# Side-chain swaps in a minibinder for a fructose phosphotransferase

The target was protein-N(pi)-phosphohistidine--D-fructose phosphotransferase from Vibrionaceae, possibly a single domain of it.

Target sequence: MKVVAITACHTGIAHCYMAADRLVEAARTLNIQIKVETQGAMGIENKISEREFDSADHILLATEITPSESDRYAGKTLTITSVQEAINHPIALLKKFK

Starting binder: SSPAAELVRLLREDVEGTLAEVEAEPDDEDLVKTARRVLREAEEKLREIERRIGRPSREEREAIRELRAAIRRLERLLDRLEREFAS

Co-folded model of the target and the binder:
Amino acid sequence: MKVVAITACHTGIAHCYMAADRLVEAARTLNIQIKVETQGAMGIENKISEREFDSADHILLATEITPSESDRYAGKTLTITSVQEAINHPIALLKKFK
Amino acid sequence: SSPAAELVRLLREDVEGTLAEVEAEPDDEDLVKTARRVLREAEEKLREIERRIGRPSREEREAIRELRAAIRRLERLLDRLEREFAS
Repeated sequence: MKVVAITACHTGIAHCYMAADRLVEAARTLNIQIKVETQGAMGIENKISEREFDSADHILLATEITPSESDRYAGKTLTITSVQEAINHPIALLKKFK
Repeated sequence: SSPAAELVRLLREDVEGTLAEVEAEPDDEDLVKTARRVLREAEEKLREIERRIGRPSREEREAIRELRAAIRRLERLLDRLEREFAS
């Protein structure tokens, strides 16, 4: 099972990094493949391609702000949550996909 | 106000928030690793902002000074905790 996630916050570091690291750790525990992009005023890191959105089984948005470059996943089913939820309960979030 | 100064203030809030989170869970080694990454990226982004603005205004200098102070506080905490984990 492949998951792609965007963490989007005001700067794109701090809480985005925390959320991304927590999601990667939780995915490892659940034996889920994951790629996590971070976004914010400082730019986009670990950017997910349109092809990667197309091939993913699940798309997770963990956001404080509206993510940019959303055409990459236009029309796709999204799971939307907060950055804080991804930091605090990453295993619970990813278990919903199983 | 200056867009650059506002961005520097947002970085400062991130660094201060990270400091508070590490202080609340100082035994969480994974949090400390993430906080070290936040510190490195905050330093890198500050250098990038400084290059872009060149000669900073008074407002920008004040925001930069406050961010640097927050960075040093987080760095001292992380240095201490990392030493404690190693012992």

All structures and outcomes here are computed predictions, with no measured affinity behind them.

## Step 1: L7E

In the binder's first helix, L7 rested against the target's M42. The swap to glutamate was inferior to the starting design by the score. No reliable binding arrangement emerged, perhaps because a charge suited the greasy methionine less well than leucine had.

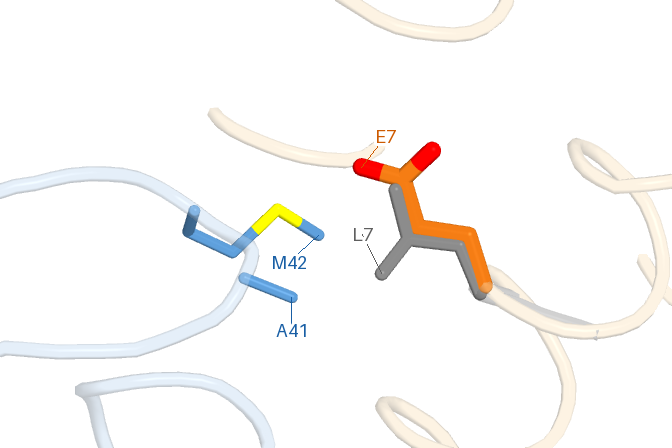
L7E overlaid on the earlier pose near target A41 and M42, with the old side chain gray, the new one orange and target residues blue. In every panel, a dashed line is a polar contact in that particular model; the text follows the consensus of the predictions, so the two can differ.

## Step 2: K45R

K45, in the binder's second helix, also lay against target M42. By the score, arginine was inferior, and the start remained the current lead. The variant could not be placed with confidence. The charge was unchanged, so arginine's bulkier tip may have been responsible.

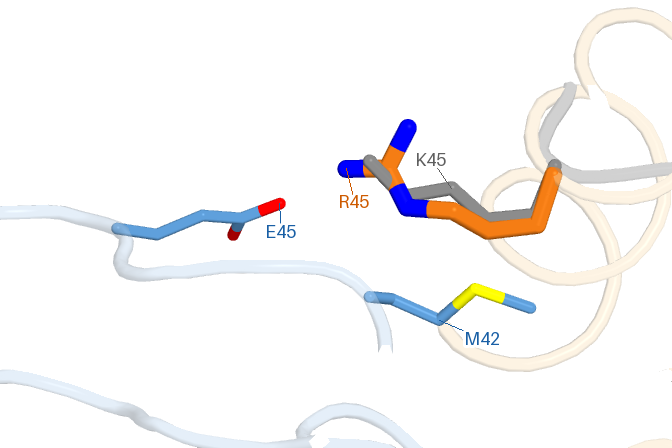
K45R overlaid on the earlier pose, with target M42 and E45.

## Step 3: D14L/D30K/R37N

Binder D14 hydrogen-bonded to target T11 and touched A14. In the second helix, D30 sat near the target's similarly charged E25, while R37 lay on target Y17 and formed a salt bridge with D21. The variant proved inferior by the score and was dropped. Its position was uncertain; removing two polar links may have outweighed any relief from repulsion.

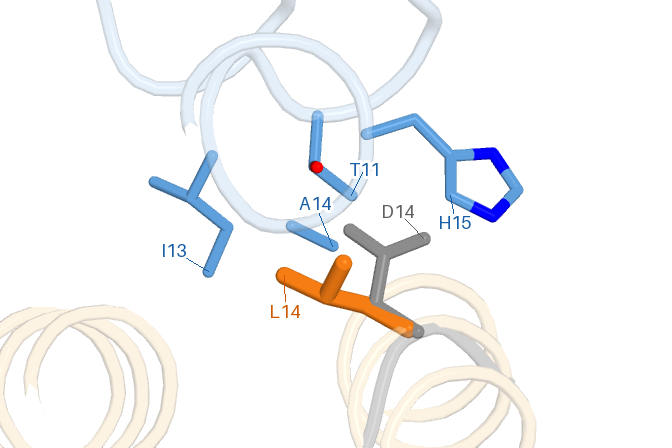
D14L overlaid on the earlier pose, with target T11, I13, A14 and H15.

## Step 4: L7E/L10R/D14M

Along the binder's first helix, L7 touched target M42, L10 grazed T11, and D14 hydrogen-bonded to T11. The combination was far superior by the score and became the current lead.

The binder settled into a different position. Its M14 lay against target I13 and M42, R10 brushed A41, and E7 had no consistent partner. Binder E21 left target M18 and gained contacts with G12 and A14, including a backbone hydrogen bond to the latter. Binder T18 also left M18, and T34 lost its hydrogen bond to target D21.

The new seating plausibly explains the gain, though no single swap can take credit. L7E, unfavorable alone, was carried forward with the others.

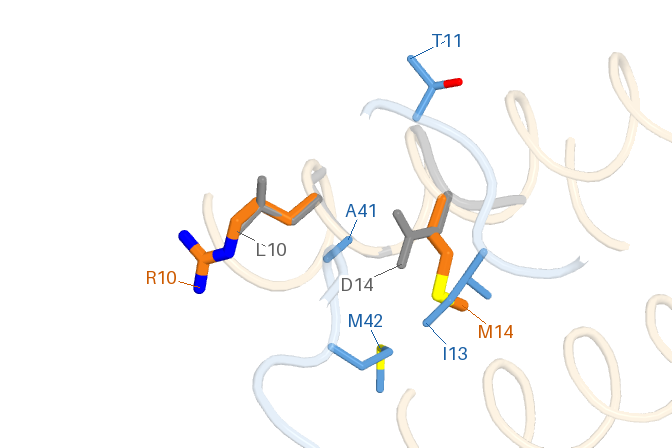
D14M and L10R with target T11, I13, A41 and M42, the old binder overlaid on the new pose.

## Step 5: G17H/T34F

Binder G17 skimmed target T11 and G12, while T34 sat against A14, Y17 and M18 on the target's helix. The score rated this pair far inferior to the current lead.

Binder H17 reached target T11 and F34 added contact with D21. Binder E41 now touched target M42, but K45 left it, and R37 lost its salt bridge. Two rings replacing small residues may have crowded the interface.

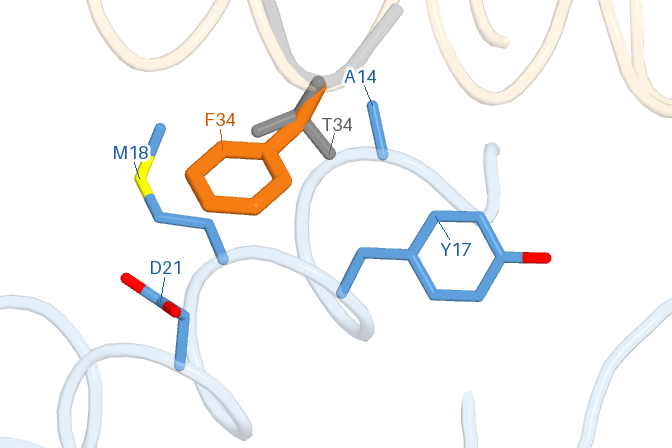
T34F with target A14, Y17, M18 and D21.

## Step 6: E48R/I71M

Neither E48 in the binder's second helix nor I71 in its third had lasting contact with the target. The variant was superior by the score, and both swaps joined the current lead. The new residues also stayed clear of the target, and binder E41 stopped resting against target Y17. The contacts do not explain the gain.

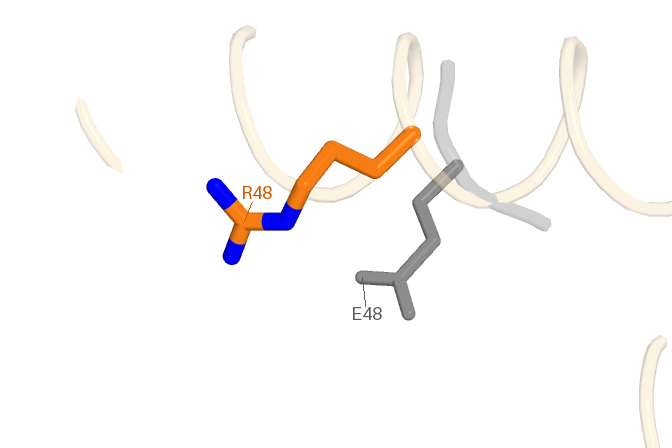
E48R, with no target residue near enough to be drawn.

## Step 7: E21Q/D30A/R37Y

Binder E21 hydrogen-bonded to the backbone of target A14 and H15, and to the H15 side chain. Binder D30 and R37 formed salt bridges with target R22 and D21, respectively. By the score, the triple swap was far inferior and was discarded. No dependable pose was found, probably because three interacting charges had been removed at once.

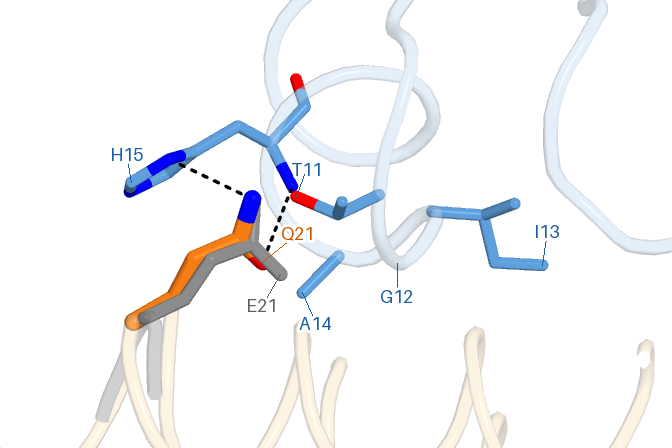
E21Q with target T11, G12, I13, A14 and H15.

## Step 8: E41Q

Binder E41 hydrogen-bonded to target Y17 but sat near another negative charge, target E45. Glutamine was comparable by the score, so the current lead kept E41. The amide preserved the hydrogen bond and leaned against Y17, suggesting that the charge mattered little here.

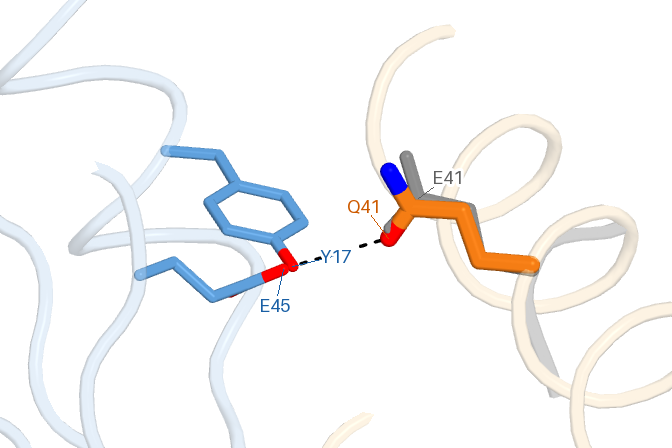
E41Q with target Y17 and E45.

## Step 9: M14D

Binder M14 lay against target I13 and M42. Restoring the original aspartate was superior by the score and gave a new current lead.

Binder D14 now touched target I13, G40 and A41 and hydrogen-bonded to the backbone of A41 and M42. Its carboxylate probably accepted bonds from that loop's NH groups, which methionine does poorly. At the start, this same residue had bonded to target T11, so a swap can be worth revisiting once the binder has moved.

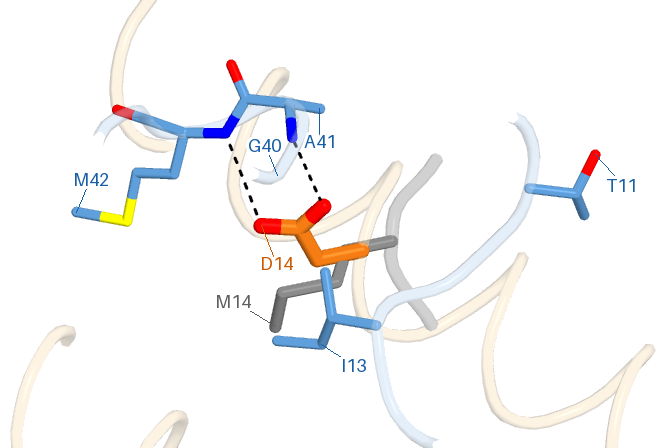
M14D with target T11, I13, G40, A41 and M42.

## Step 10: R10F/D30Y/K45E

Binder R10 lay across target A41 and M42, and D30 paired with target R22. Binder K45 touched M42 and formed a salt bridge with target E45. The result was far inferior by the score and was set aside.

Binder F10 and E45 kept the nonpolar contacts, while Y30 touched target M18 and R22 and hydrogen-bonded to D21. The salt bridges from positions 30 and 45 were gone, however, which the added contacts apparently could not offset.

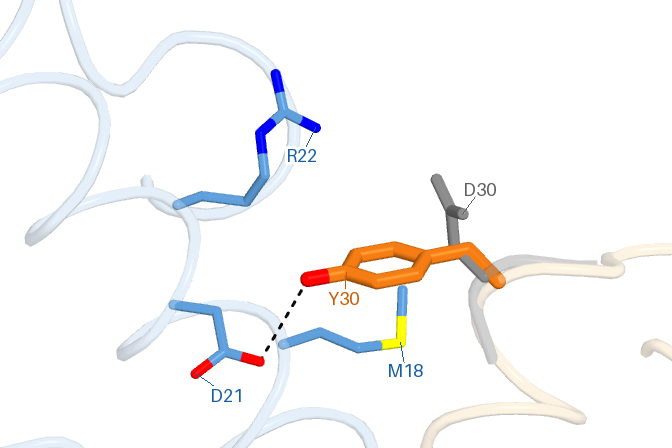
D30Y with target M18, D21 and R22.

## Step 11: D14W/L31I/T34L

Binder D14 held the backbone of target A41 and M42. Binder L31 touched target A14, H15 and M18, and T34 touched A14, Y17 and M18. These swaps left the design far inferior to the current lead by the score. Its placement was unresolved. Tryptophan cannot accept aspartate's hydrogen bonds and may have been too large, though the other swaps could share the blame.

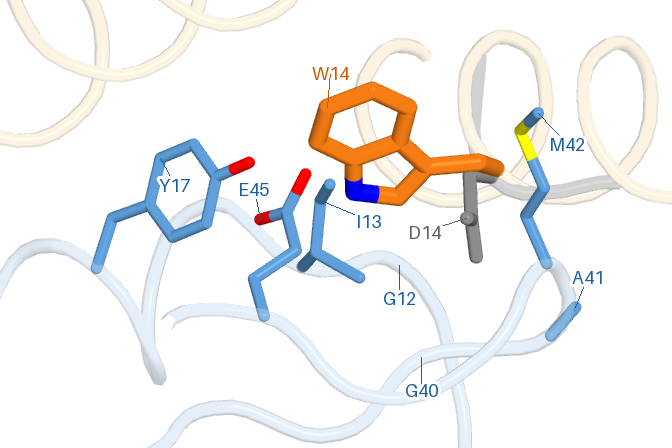
D14W overlaid on the earlier pose, with target residues including I13, G40, A41 and M42.

## Step 12: R10K

Binder R10 rested on target A41 and M42. The score put lysine about level with it, and arginine stayed. K10 touched the same two residues, suggesting that either long, positive side chain could serve.

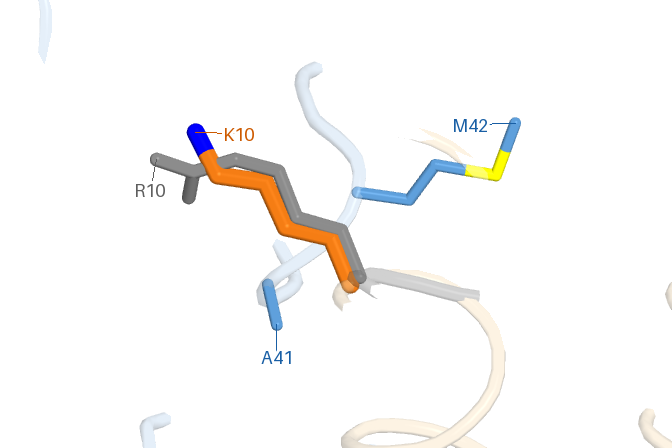
R10K with target A41 and M42.

## Step 13: D14R/R37W

Binder D14 bonded to the target loop at A41 and M42, while R37 lay on target Y17 and paired with D21. This variant was far inferior by the score and went no further.

The binder moved, with R14 taking over the Y17 contact and D21 salt bridge, and W37 touching target M18 and D21. Binder D30 and T34 gained hydrogen bonds to target H15, but R10 and E13 left A41, and E21 left A14. Binder E13 also approached the negative target E45. Losing the hold on the loop probably favored a poorer seating.

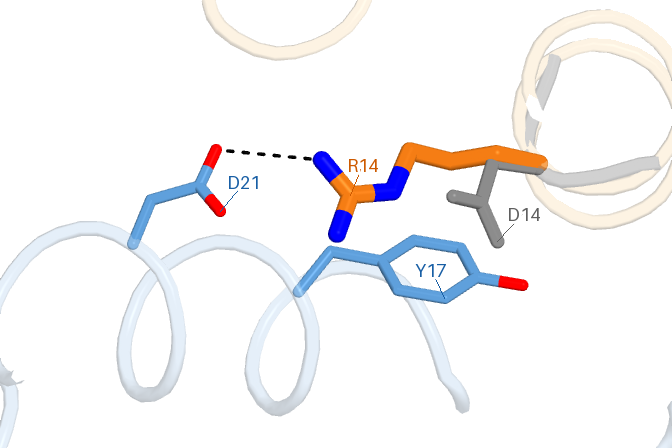
D14R with target Y17 and D21, the old binder overlaid on the new pose.

## Step 14: E21D

Binder E21 touched target G12 and hydrogen-bonded to the backbone of I13, A14 and H15, as well as the H15 side chain. Aspartate was inferior by the score, so glutamate remained.

The shorter residue kept the H15 side-chain bond but traded the other backbone bonds for one to target G12. Binder L31 also lost contact with H15. With charge unchanged, the likely issue was reach: glutamate could extend to the NH groups exposed where the target's helix begins.

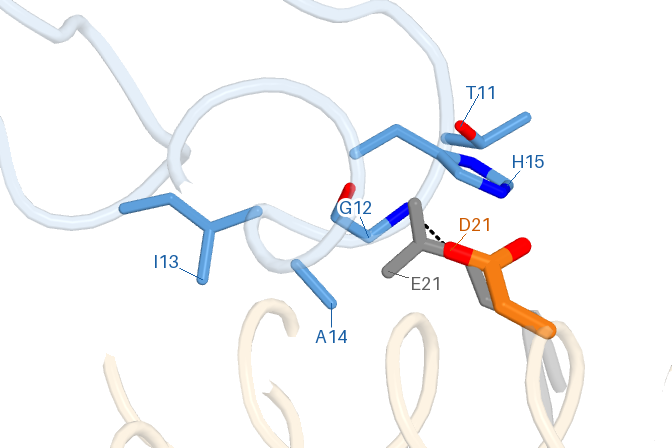
E21D with target T11, G12, I13, A14 and H15.

## Step 15: E25D

E25, in the loop after the binder's first helix, hydrogen-bonded to target H15. Shortening it made little difference by the score, and the current lead stood. D25 had no persistent target contact, so that bond appeared dispensable.

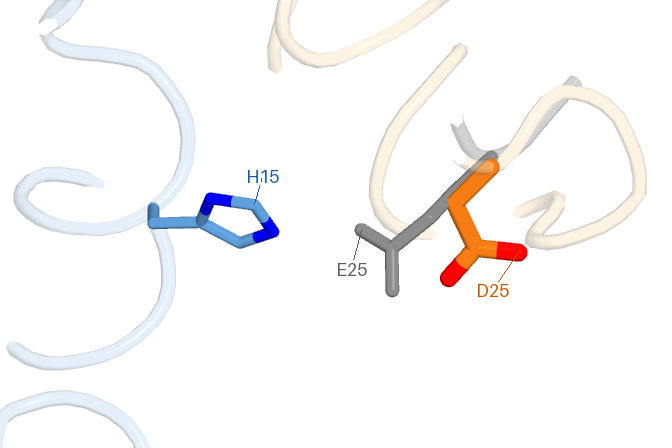
E25D with target H15.

## Step 16: L11I/E13I/E25Q

Binder L11 touched target M42, E13 touched A41, and E25 bonded to H15. Together the swaps were inferior by the score and were not kept.

Each new residue retained its partner, and binder D14 gained contact with target M42, but K45 lost its salt bridge. That loss may have contributed, as may isoleucine's weaker preference for helices.

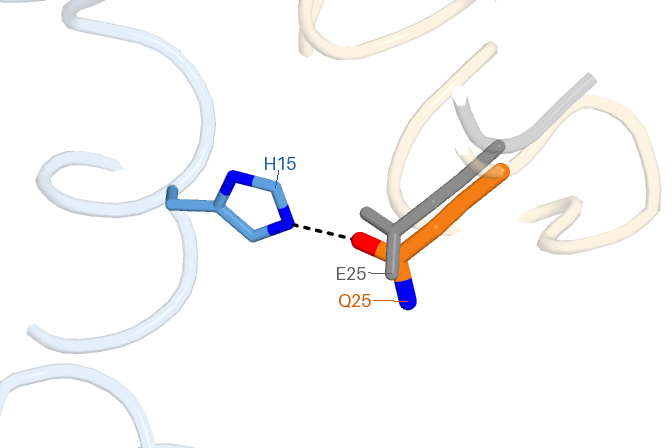
E25Q with target H15.

## Step 17: D14M/V38I/E41D

Binder D14 bonded to the backbone of target A41 and M42, V38 nestled against I13, A14 and Y17, and E41 bonded to Y17. The score judged the variant inferior to the current lead.

Binder I38 kept valine's partners, but M14 lacked the backbone bonds, D41 fell short of the target, and K45 lost both its contacts. Step 9 makes methionine a likely contributor.

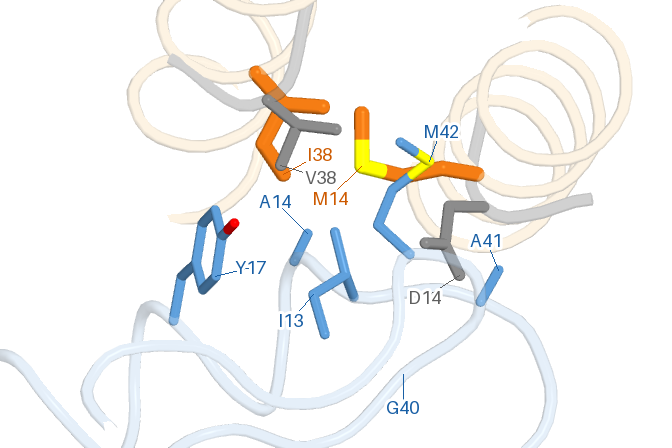
D14M and V38I with target I13, A14, Y17, G40, A41 and M42.

## Step 18: L11I/L31F

Binder L11 lay against target M42, and L31 against A14, H15 and M18. By the score, the pair was far inferior and was dropped.

Both replacements kept those partners and binder D14 added contact with target M42, but E41 lost its bond to target Y17. These small changes hardly explain so large a decline, though the altered shapes may have fitted poorly.

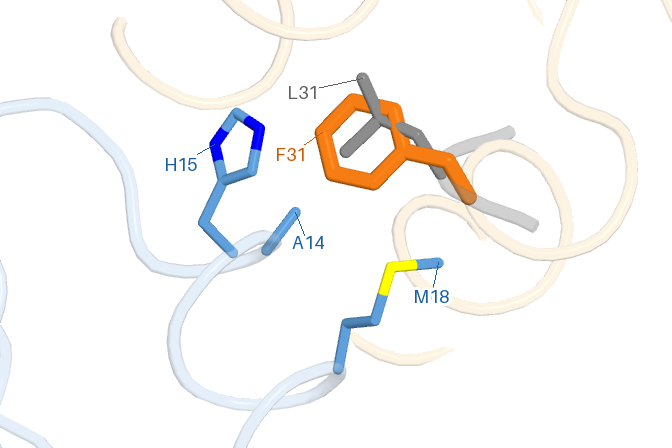
L31F with target A14, H15 and M18.

## The final design

The best design came from step 9 and carried L7E/L10R/E48R/I71M, with position 14 back at aspartate. It was far superior to the start by the score, and its interface was confidently predicted.

Final binder: SSPAAEEVRRLREDVEGTLAEVEAEPDDEDLVKTARRVLREAEEKLRRIERRIGRPSREEREAIRELRAAMRRLERLLDRLEREFAS

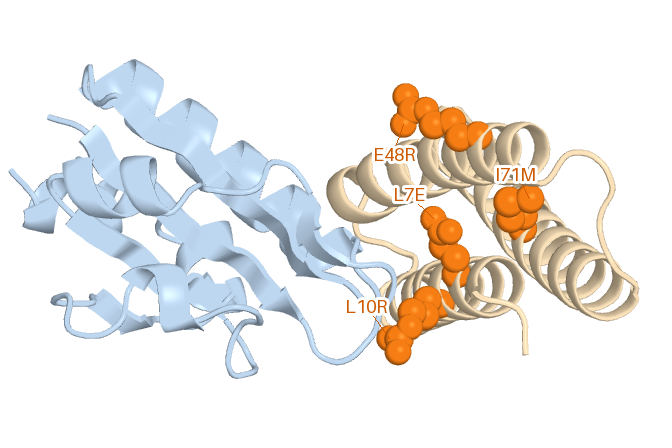
The final complex, with the target pale blue, the binder pale orange and side chains that differ from the start as orange spheres.

## What the predictions favor against this target

The predictions favor two acidic anchors on the binder's first helix: aspartate at 14 for the backbone of target A41 and M42, and glutamate at 21 for the backbone of I13 through H15. Single swaps supported both choices. Around target A41 and M42, binder L11 and arginine or lysine at 10 supplied nonpolar contact.

On the second helix, they favor modestly sized L31, T34 and V38 against the target surface spanning I13 to M18. Binder D30, R37 and K45 complemented target R22, D21 and E45, although the evidence came mostly from combined swaps. At binder position 41, glutamate or glutamine could reach target Y17, while position 25 tolerated shortening.

The predictions argue against shortening binder E21 or replacing D14 in the final pose. More tentatively, they disfavor aromatic rings at 31 and 34, isoleucine at 11, and removing several salt bridges together.